# Reading an antibody interface on a Moraxella BolA protein

The starting design is an antibody Fv, with a heavy and a light variable domain, set against a BolA family transcriptional regulator from Moraxella. All structures and binding effects here are computed predictions, not measurements.

Target (possibly one domain of the protein): MNSDDLIALLRPHFVDAHIEAVNQGNKFELLIVDNAFEGKRLVARQQMIFALVNEHIQSGAMHALTIHALTPAEYDARKSN

Starting design: VH: QVQLVQSGAEVKKPGSSVKVSCKASGGSFSKYIYSWVRQAPGQGLEWMGWILPLIDDTNYAQKFQGRVIITADESSNTAYMELNSLKSEDTAVYYCAKPPPGSNVVSDVLLLFLLAIWGQGTMVTVSS VL: DIVLTQTPLSLPVSLGDQASISCRSSQSLLLSGLGNSLHWYLQKPGQSPKLLIYKASNRASGVPDRFSGSGSGTDFTLKISRVEAEDLGVYFCSQVNTDDIITFGAGTKLELK

Co-folded model of the target and the binder:
Amino acid sequence: MNSDDLIALLRPHFVDAHIEAVNQGNKFELLIVDNAFEGKRLVARQQMIFALVNEHIQSGAMHALTIHALTPAEYDARKSN
Amino acid sequence: QVQLVQSGAEVKKPGSSVKVSCKASGGSFSKYIYSWVRQAPGQGLEWMGWILPLIDDTNYAQKFQGRVIITADESSNTAYMELNSLKSEDTAVYYCAKPPPGSNVVSDVLLLFLLAIWGQGTMVTVSS
Amino acid sequence: DIVLTQTPLSLPVSLGDQASISCRSSQSLLLSGLGNSLHWYLQKPGQSPKLLIYKASNRASGVPDRFSGSGSGTDFTLKISRVEAEDLGVYFCSQVNTDDIITFGAGTKLELK
């Protein structure tokens, strides 16, 4: 499994999201920017992503996944800094 | 070797405010959640709120909403807790706490809220 | 807010006893995709709290194997197989929920008879 595969898993559920993913072996880092995170706190956002990828974590295809799940407004504020 | 070092004890009058500092050592200050927890004499632990400096996101316990302000200064690696309109029942030891090193790079968000590293505590006494 | 109810509030022991401390939650702490959001802390007299167990059953670094955590959902237990003097103090359970709100149990004081 690579970062393109991770994006492909997420894309049907986040059709218009800005998604960036990188991996080094089975360790992944994900940035996902979508309005679906509006009104959701951090634990809830992580649950949304884990529901889609949990099988691959359990199988060992992903050993670690760092998730940055942001709204567009949060992403724009991060870029300004 | 990560440590949280808090400002010293304070004696305050009712109606005043207190601002406690919590300086973090180590890297990646902005990527960790810093929580504030207090303990009145002989009482249990009471969560007040947290900050994630990276996105300046805060969350406060309902009991403290409107009286507590949690901030962070990335240039000094310091989190702050300000409690306003002090009452005698606010007399307590105030702690800051953070998750362990490396938790910001693992997939388990529950580790982001884990109170693994605690400051030494700051005694705030509110008396007339 | 999620309420955590600890029992007993005070647990008198002799050194070498087995000790068992309960934490019950007003709502399930089993978070889909994440596991049980339940942690245990020990506060020794005059000290800051110290993490013992995270996610119900995982020992934190440096915690002796005489400490074990179990349970899922709403009912959790911390066990000490043989109490030592350094284990005396107040034990707190804690949780974080889907609104990123943390709460603590009232504590269980482990003390000598």

Numbering runs sequentially along each chain. Binder residues are marked heavy or light, and unmarked residues belong to the target.

The Fv sits on a target helix and the loop before it. Heavy D57 and light D100 form salt bridges with R41 in that loop. Heavy CDR-H3 covers L42, V43, Q46 and F50 and reaches the strand at L65 and T66, while light CDR-L1 meets Q47 and F50. This design is the first lead, and each mutant is built on the current lead.

## Heavy W50D/N59E, light D99T

Problem: Heavy W50 and N59 in CDR-H2 pack on R41, which light D99 in CDR-L3 grazes. Say we make these substitutions: predicted gain, loss or no real change?

Solution: Loss. No reliable pose emerges. Acids might seem to suit an arginine, but R41 already has two, and losing the tryptophan's broad face may cost more.

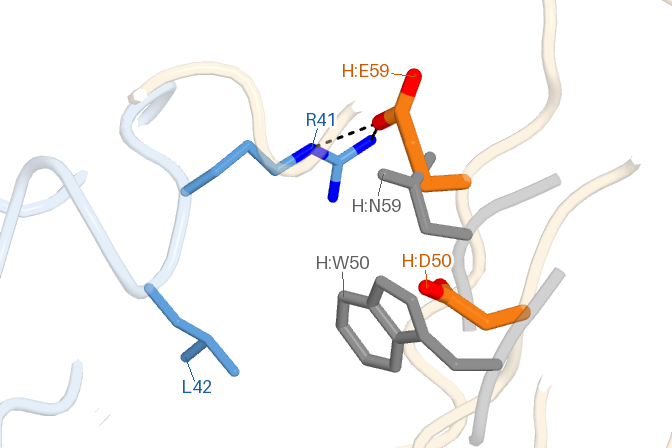
Heavy W50D/N59E beside R41 and L42, with old side chains gray, new ones orange and target residues blue. These views use one predicted model apiece and draw its polar contacts as dashes; the description keeps to bonds found in a majority of the models.

## Heavy N104S, light S32E

Problem: Heavy N104 in CDR-H3 brushes T66, and light S32 has a backbone hydrogen bond with Q47. Is this mutant predicted to at least equal the current lead?

Solution: Yes, it roughly matches it, and the lead stays. Light E32 keeps the bond, which plausibly depends little on its side chain. Heavy S104 has no steady contact, and heavy V105 loses its bond to T66, while heavy K31 gains a salt bridge with E29.

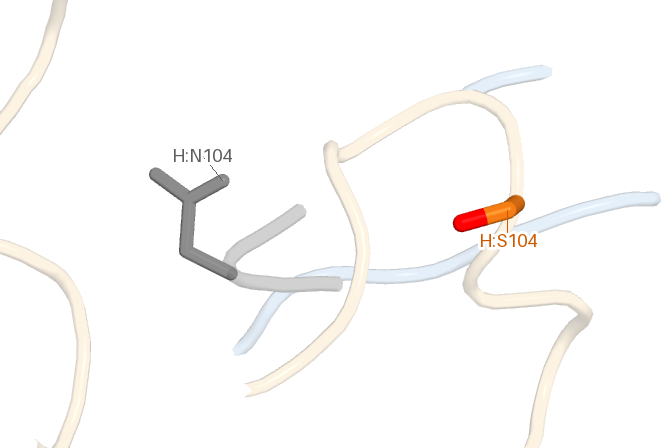
Heavy N104S, with no target residue close enough to draw.

## Heavy V105T/V106A, light D100L

Problem: Heavy V105 has a backbone bond with T66, and heavy V106 grazes the same strand. Light D100 pairs with R41 and hydrogen-bonds to the backbone of L42 and V43. What is the predicted verdict?

Solution: Unfavorable: much weaker binding, with no dependable pose. Leucine can make neither the salt bridge nor the hydrogen bonds, so light D100L is the likeliest of the three causes.

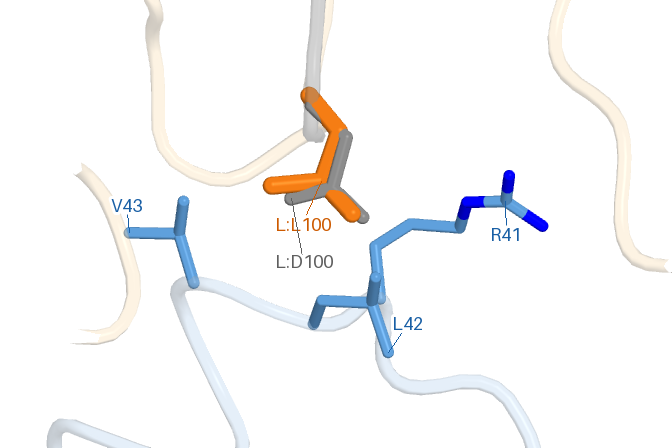
Light D100L near R41, L42 and V43.

## Heavy S107T, light S37N/T98S

Problem: Heavy S107 packs on F50 and L65, light T98 packs on V43, and light S37 has no steady contact. Would this mutant be expected to hold more firmly?

Solution: No, less firmly, and its placement is uncertain. Losing the light T98 methyl may loosen packing on V43, but the three effects cannot be separated.

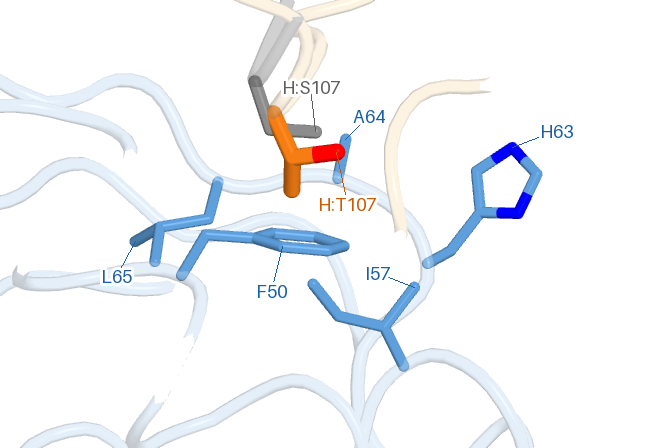
Heavy S107T among F50, I57 and L65.

## Heavy T58Y/S107H, light D99E

Problem: Heavy T58 has a backbone bond with R41, light D99 grazes that arginine, and heavy S107 lies on F50 and L65. Do these substitutions make a better predicted binder?

Solution: No, it is about the same and is not kept. Both R41 contacts persist, heavy H107 packs on F50 and I57, and heavy I55 picks up R78. There seems to be room here for larger side chains, but little reward.

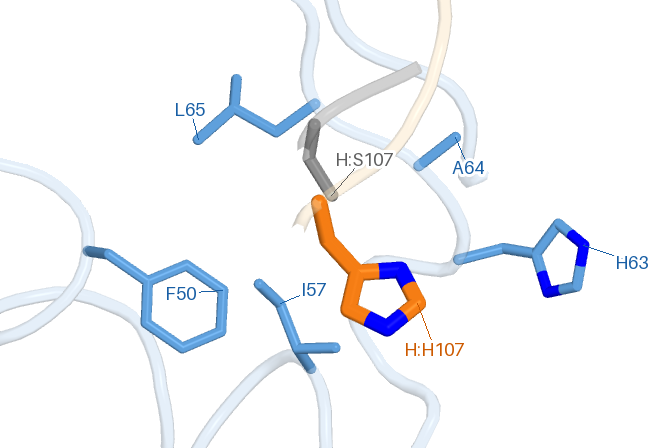
Heavy S107H among F50, I57 and L65.

## Heavy N59Q, light S32E

Problem: Heavy N59 packs on R41, and light S32 bonds with Q47. Say we substitute both: does predicted binding rise, fall or hold?

Solution: It holds, and the lead stays. Both contacts survive, though heavy V105 loses its bond to T66. The longer glutamine apparently does the same job as asparagine.

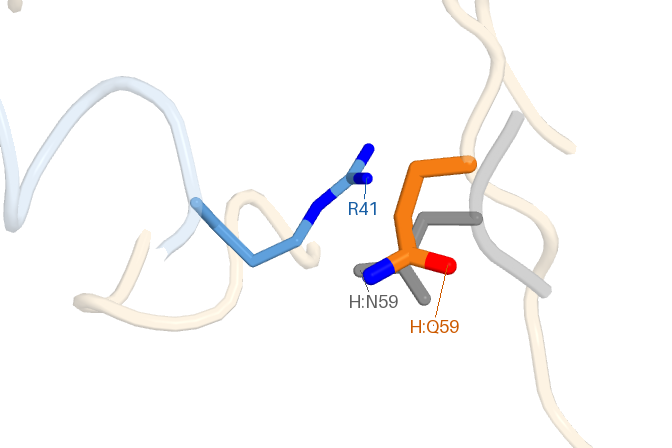
Heavy N59Q beside R41.

## Heavy N59Q/D108F

Problem: Heavy N59 rests on R41, and heavy D108 in CDR-H3 only skims F50. Does this mutant reach the bar set by the current lead?

Solution: Yes, it is predicted to surpass it by far, and becomes the lead. The pose shifts. Heavy F108 packs on I57, H63 and A64 and makes a backbone-to-backbone bond with H63. Heavy K31 gains E29 and H68, and heavy L54 gains L70. Heavy Q59 now only grazes R41, and the heavy T58 and V105 bonds and heavy V109's packing on V43 go.

An aromatic ring probably suits this largely nonpolar patch better than a carboxylate. The previous mutant carried heavy N59Q without benefit, which points to heavy D108F, though it is never tested alone.

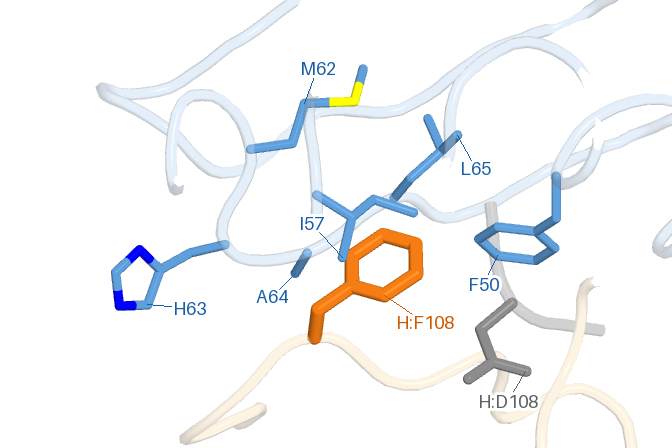
Heavy D108F near F50, I57, H63 and A64.

## Heavy K31N/I55Y/V109W

Problem: Heavy K31 in CDR-H1 pairs with E29 and packs on H68, heavy I55 packs on L70 and E74, and heavy V109 brushes L65. What is the computed verdict?

Solution: Unfavorable, by a wide margin. The pose shifts, with heavy W109 reaching Q46, F50 and I67 and heavy Y55 reaching H68, L70 and R78. But heavy N31 makes no steady contact, and heavy L54 loses L70, R78 and K79. The bulky rings may win their contacts by displacing better ones.

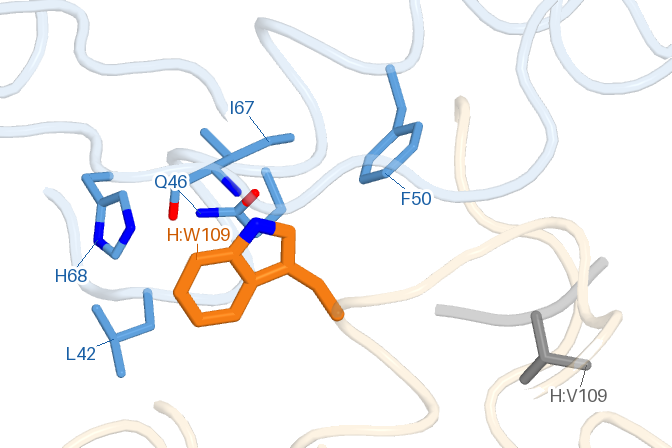
Heavy V109W near Q46, F50 and I67.

## Light N97P/D99F

Problem: These CDR-L3 residues make only slight contact, light N97 with V43 and light D99 with R41. Would substituting them tighten the predicted grip?

Solution: No, it loosens greatly, and no trustworthy pose remains. The old contacts hardly explain this. Proline or a bulky ring may distort the loop that presents light D100.

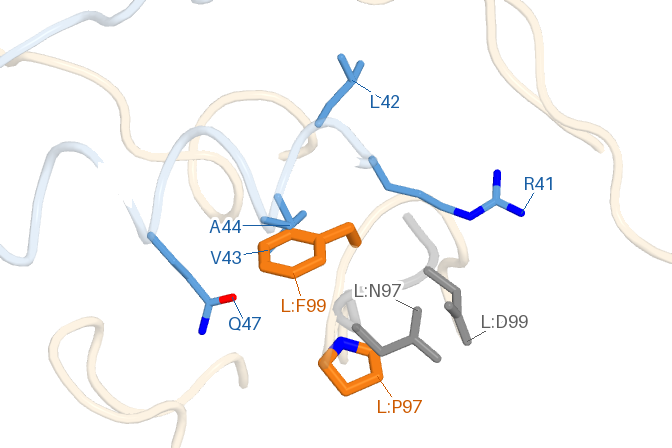
Light N97P/D99F near R41, V43 and Q47.

## Heavy V109P/L112K/L115P

Problem: In CDR-H3, heavy V109 grazes L65, heavy L112 packs on L42 and Q46, and heavy L115 has no steady contact. Is this mutant a better binder in the model?

Solution: Yes, and it becomes the lead. Heavy P109 packs on F50, while heavy K112 keeps Q46 and hydrogen-bonds to the I67 backbone. Heavy P115 makes no steady contact. Heavy L52 and D57 replace heavy W50 on L42, although heavy D57 nears the like-charged E74 and heavy K31 loses its partners. The prolines may stiffen the loop while lysine adds a polar anchor, but the credit cannot be divided.

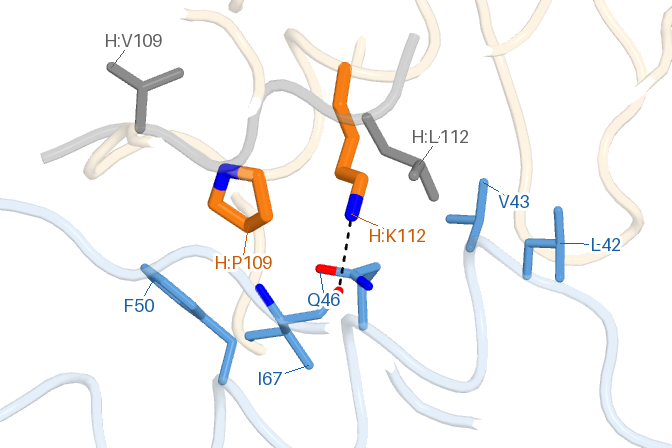
Heavy V109P/L112K near Q46, F50 and I67.

## Heavy I55Y, light L34I

Problem: Heavy I55 lies on L70 and E74, and light L34 on Q47 and F50. Say we swap both: predicted gain, loss or neither?

Solution: A large loss, with no settled pose. Both sites may be sensitive to shape, since tyrosine adds bulk and isoleucine branches closer to the backbone than leucine.

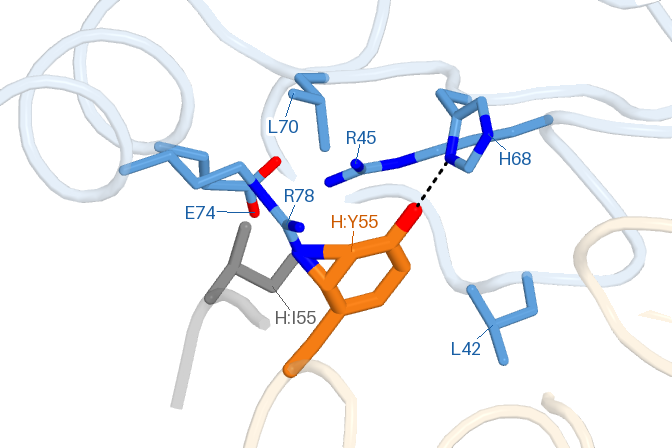
Heavy I55Y near L70, E74 and R78.

## Heavy S107K, light D99N

Problem: Heavy S107 now just skims F50, I57, H63 and A64, and light D99 skims R41. Is this mutant predicted to keep up with the current lead?

Solution: Yes, it is about level, but is not kept. Both new residues remain marginal, and heavy D57 slips off L42. Neither position appears to need a particular charge.

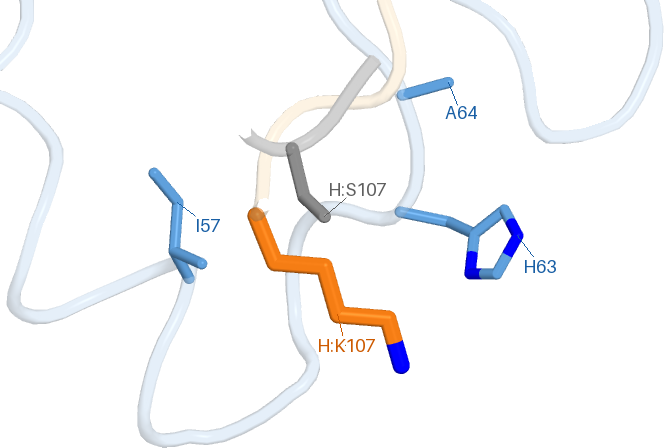
Heavy S107K near I57, H63 and A64.

## Heavy I33A, light L34G

Problem: Heavy I33 in CDR-H1 brushes L42, and light L34 packs on Q47 and F50. What verdict does the prediction give?

Solution: Unfavorable: far weaker binding and no reliable pose. Glycine removes the side chain covering F50, a likely cost, though the smaller heavy A33 may contribute.

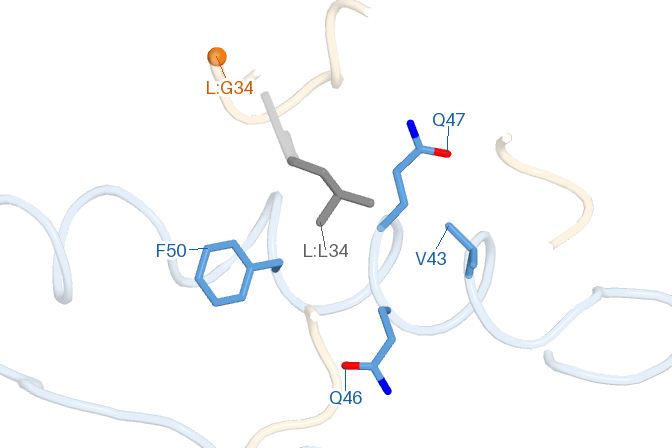
Light L34G near Q47 and F50.

## Heavy S107T/P109D, light G33F

Problem: Heavy P109 packs on F50, which heavy S107 and light G33 only graze. Would this mutant be expected to hold on more firmly?

Solution: No, far less firmly. Heavy T107 bonds with H63, heavy D109 with the I67 backbone, and light F33 packs on F50, A51 and N54. However, heavy T58 loses R41 and heavy D57 loses L42. Putting a charge against F50 while giving up proline's rigidity may outweigh the additions.

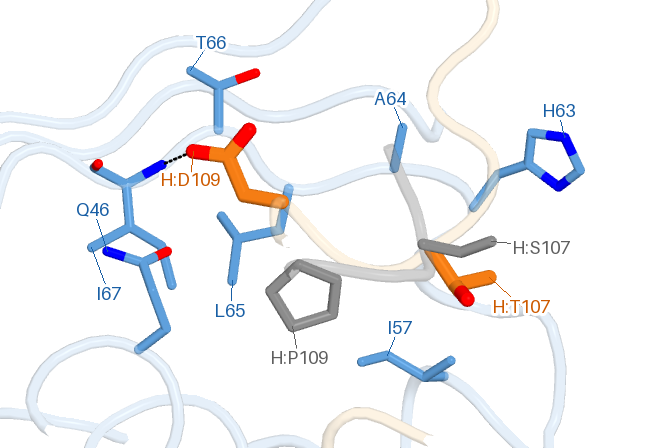
Heavy S107T/P109D near H63 and I67.

## Heavy T58A, light G33A/D100E

Problem: Heavy T58 has a backbone bond with R41, light G33 skims F50 and N54, and light D100 grips R41, L42 and V43. Do these substitutions improve predicted binding?

Solution: No, they make it much worse. Light E100 keeps the aspartate's bonds and light A33 packs on F50, but heavy A58 loses contact, heavy D57 leaves L42 and heavy F113 leaves Q46. The longer acid or the loss of glycine may nudge the binder out of position, though the contacts leave the cause unclear.

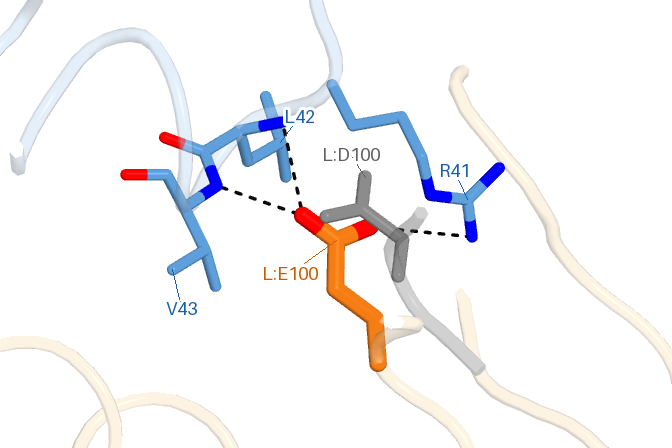
Light D100E beside R41, L42 and V43.

## Heavy I55V/S107G, light L34G

Problem: Heavy I55 packs on L70 and E74, light L34 packs on Q47 and F50, and heavy S107 makes glancing contacts. Say we shrink all three: how does predicted binding respond?

Solution: It falls sharply, and the pose is uncertain. Lost nonpolar packing is a plausible reason. Every mutant altering light L34 fares badly, although each carries other substitutions.

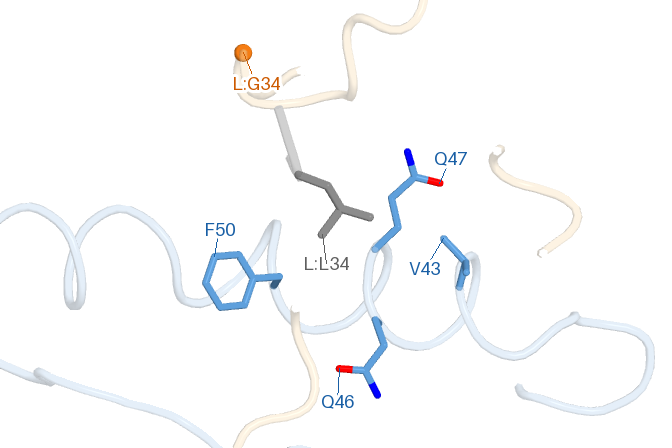
Light L34G near V43, Q46, Q47 and F50.

## Heavy L52F/K112P/F113W

Problem: Heavy L52 packs on L42, heavy K112 holds Q46 and the I67 backbone, and heavy F113 covers L42, V43 and Q46. Does this mutant at least match the current lead?

Solution: No, it is predicted to fall far short. The larger rings keep the same partners, but heavy P112 only grazes Q46 and cannot donate the bond to I67. That loss may matter most, though crowding around L42 is also possible.

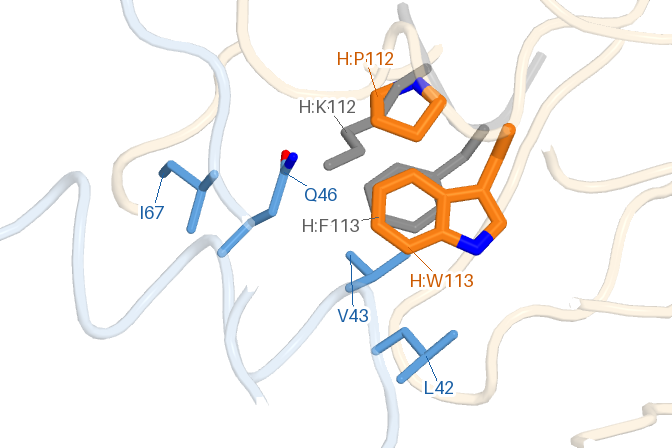
Heavy K112P/F113W near L42, Q46 and I67.

## What this target wants

The best design carries heavy N59Q/D108F/V109P/L112K/L115P. It has a confidently modelled interface and is predicted to bind far better than the start.

Final design: VH: QVQLVQSGAEVKKPGSSVKVSCKASGGSFSKYIYSWVRQAPGQGLEWMGWILPLIDDTQYAQKFQGRVIITADESSNTAYMELNSLKSEDTAVYYCAKPPPGSNVVSFPLLKFLPAIWGQGTMVTVSS VL: DIVLTQTPLSLPVSLGDQASISCRSSQSLLLSGLGNSLHWYLQKPGQSPKLLIYKASNRASGVPDRFSGSGSGTDFTLKISRVEAEDLGVYFCSQVNTDDIITFGAGTKLELK

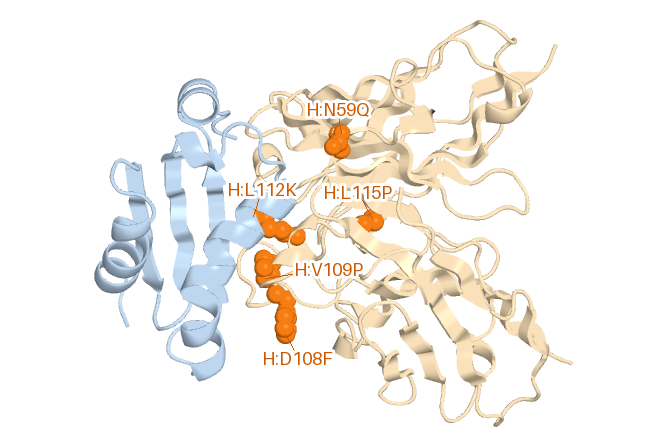
The final complex, target pale blue and binder pale orange, with substituted side chains as orange spheres.

The predictions favor acids at heavy D57 and light D100 for R41, with the short aspartate at light 100 also bonding to the L42 and V43 backbone. They favor nonpolar cover along the helix: heavy L52 and F113 on L42, and heavy P109 and light L34 on F50. Heavy I55 packs on L70, heavy K112 donates a bond to I67, and backbone bonds from heavy V106 and L54 hold L65 and K79. Phenylalanine at heavy 108 accompanies the largest gain, although it is not among the final design's main contacts.

Light 32 accepts glutamate, and heavy 107 accepts histidine or lysine, without predicted benefit. The predictions discourage mutants that replace light L34 or D100, resize heavy I55, put proline in CDR-L3, or place bulk or charge at heavy 109. These substitutions all come in combinations, so each warning is an inference. Extra contacts are not enough when established ones are lost in exchange.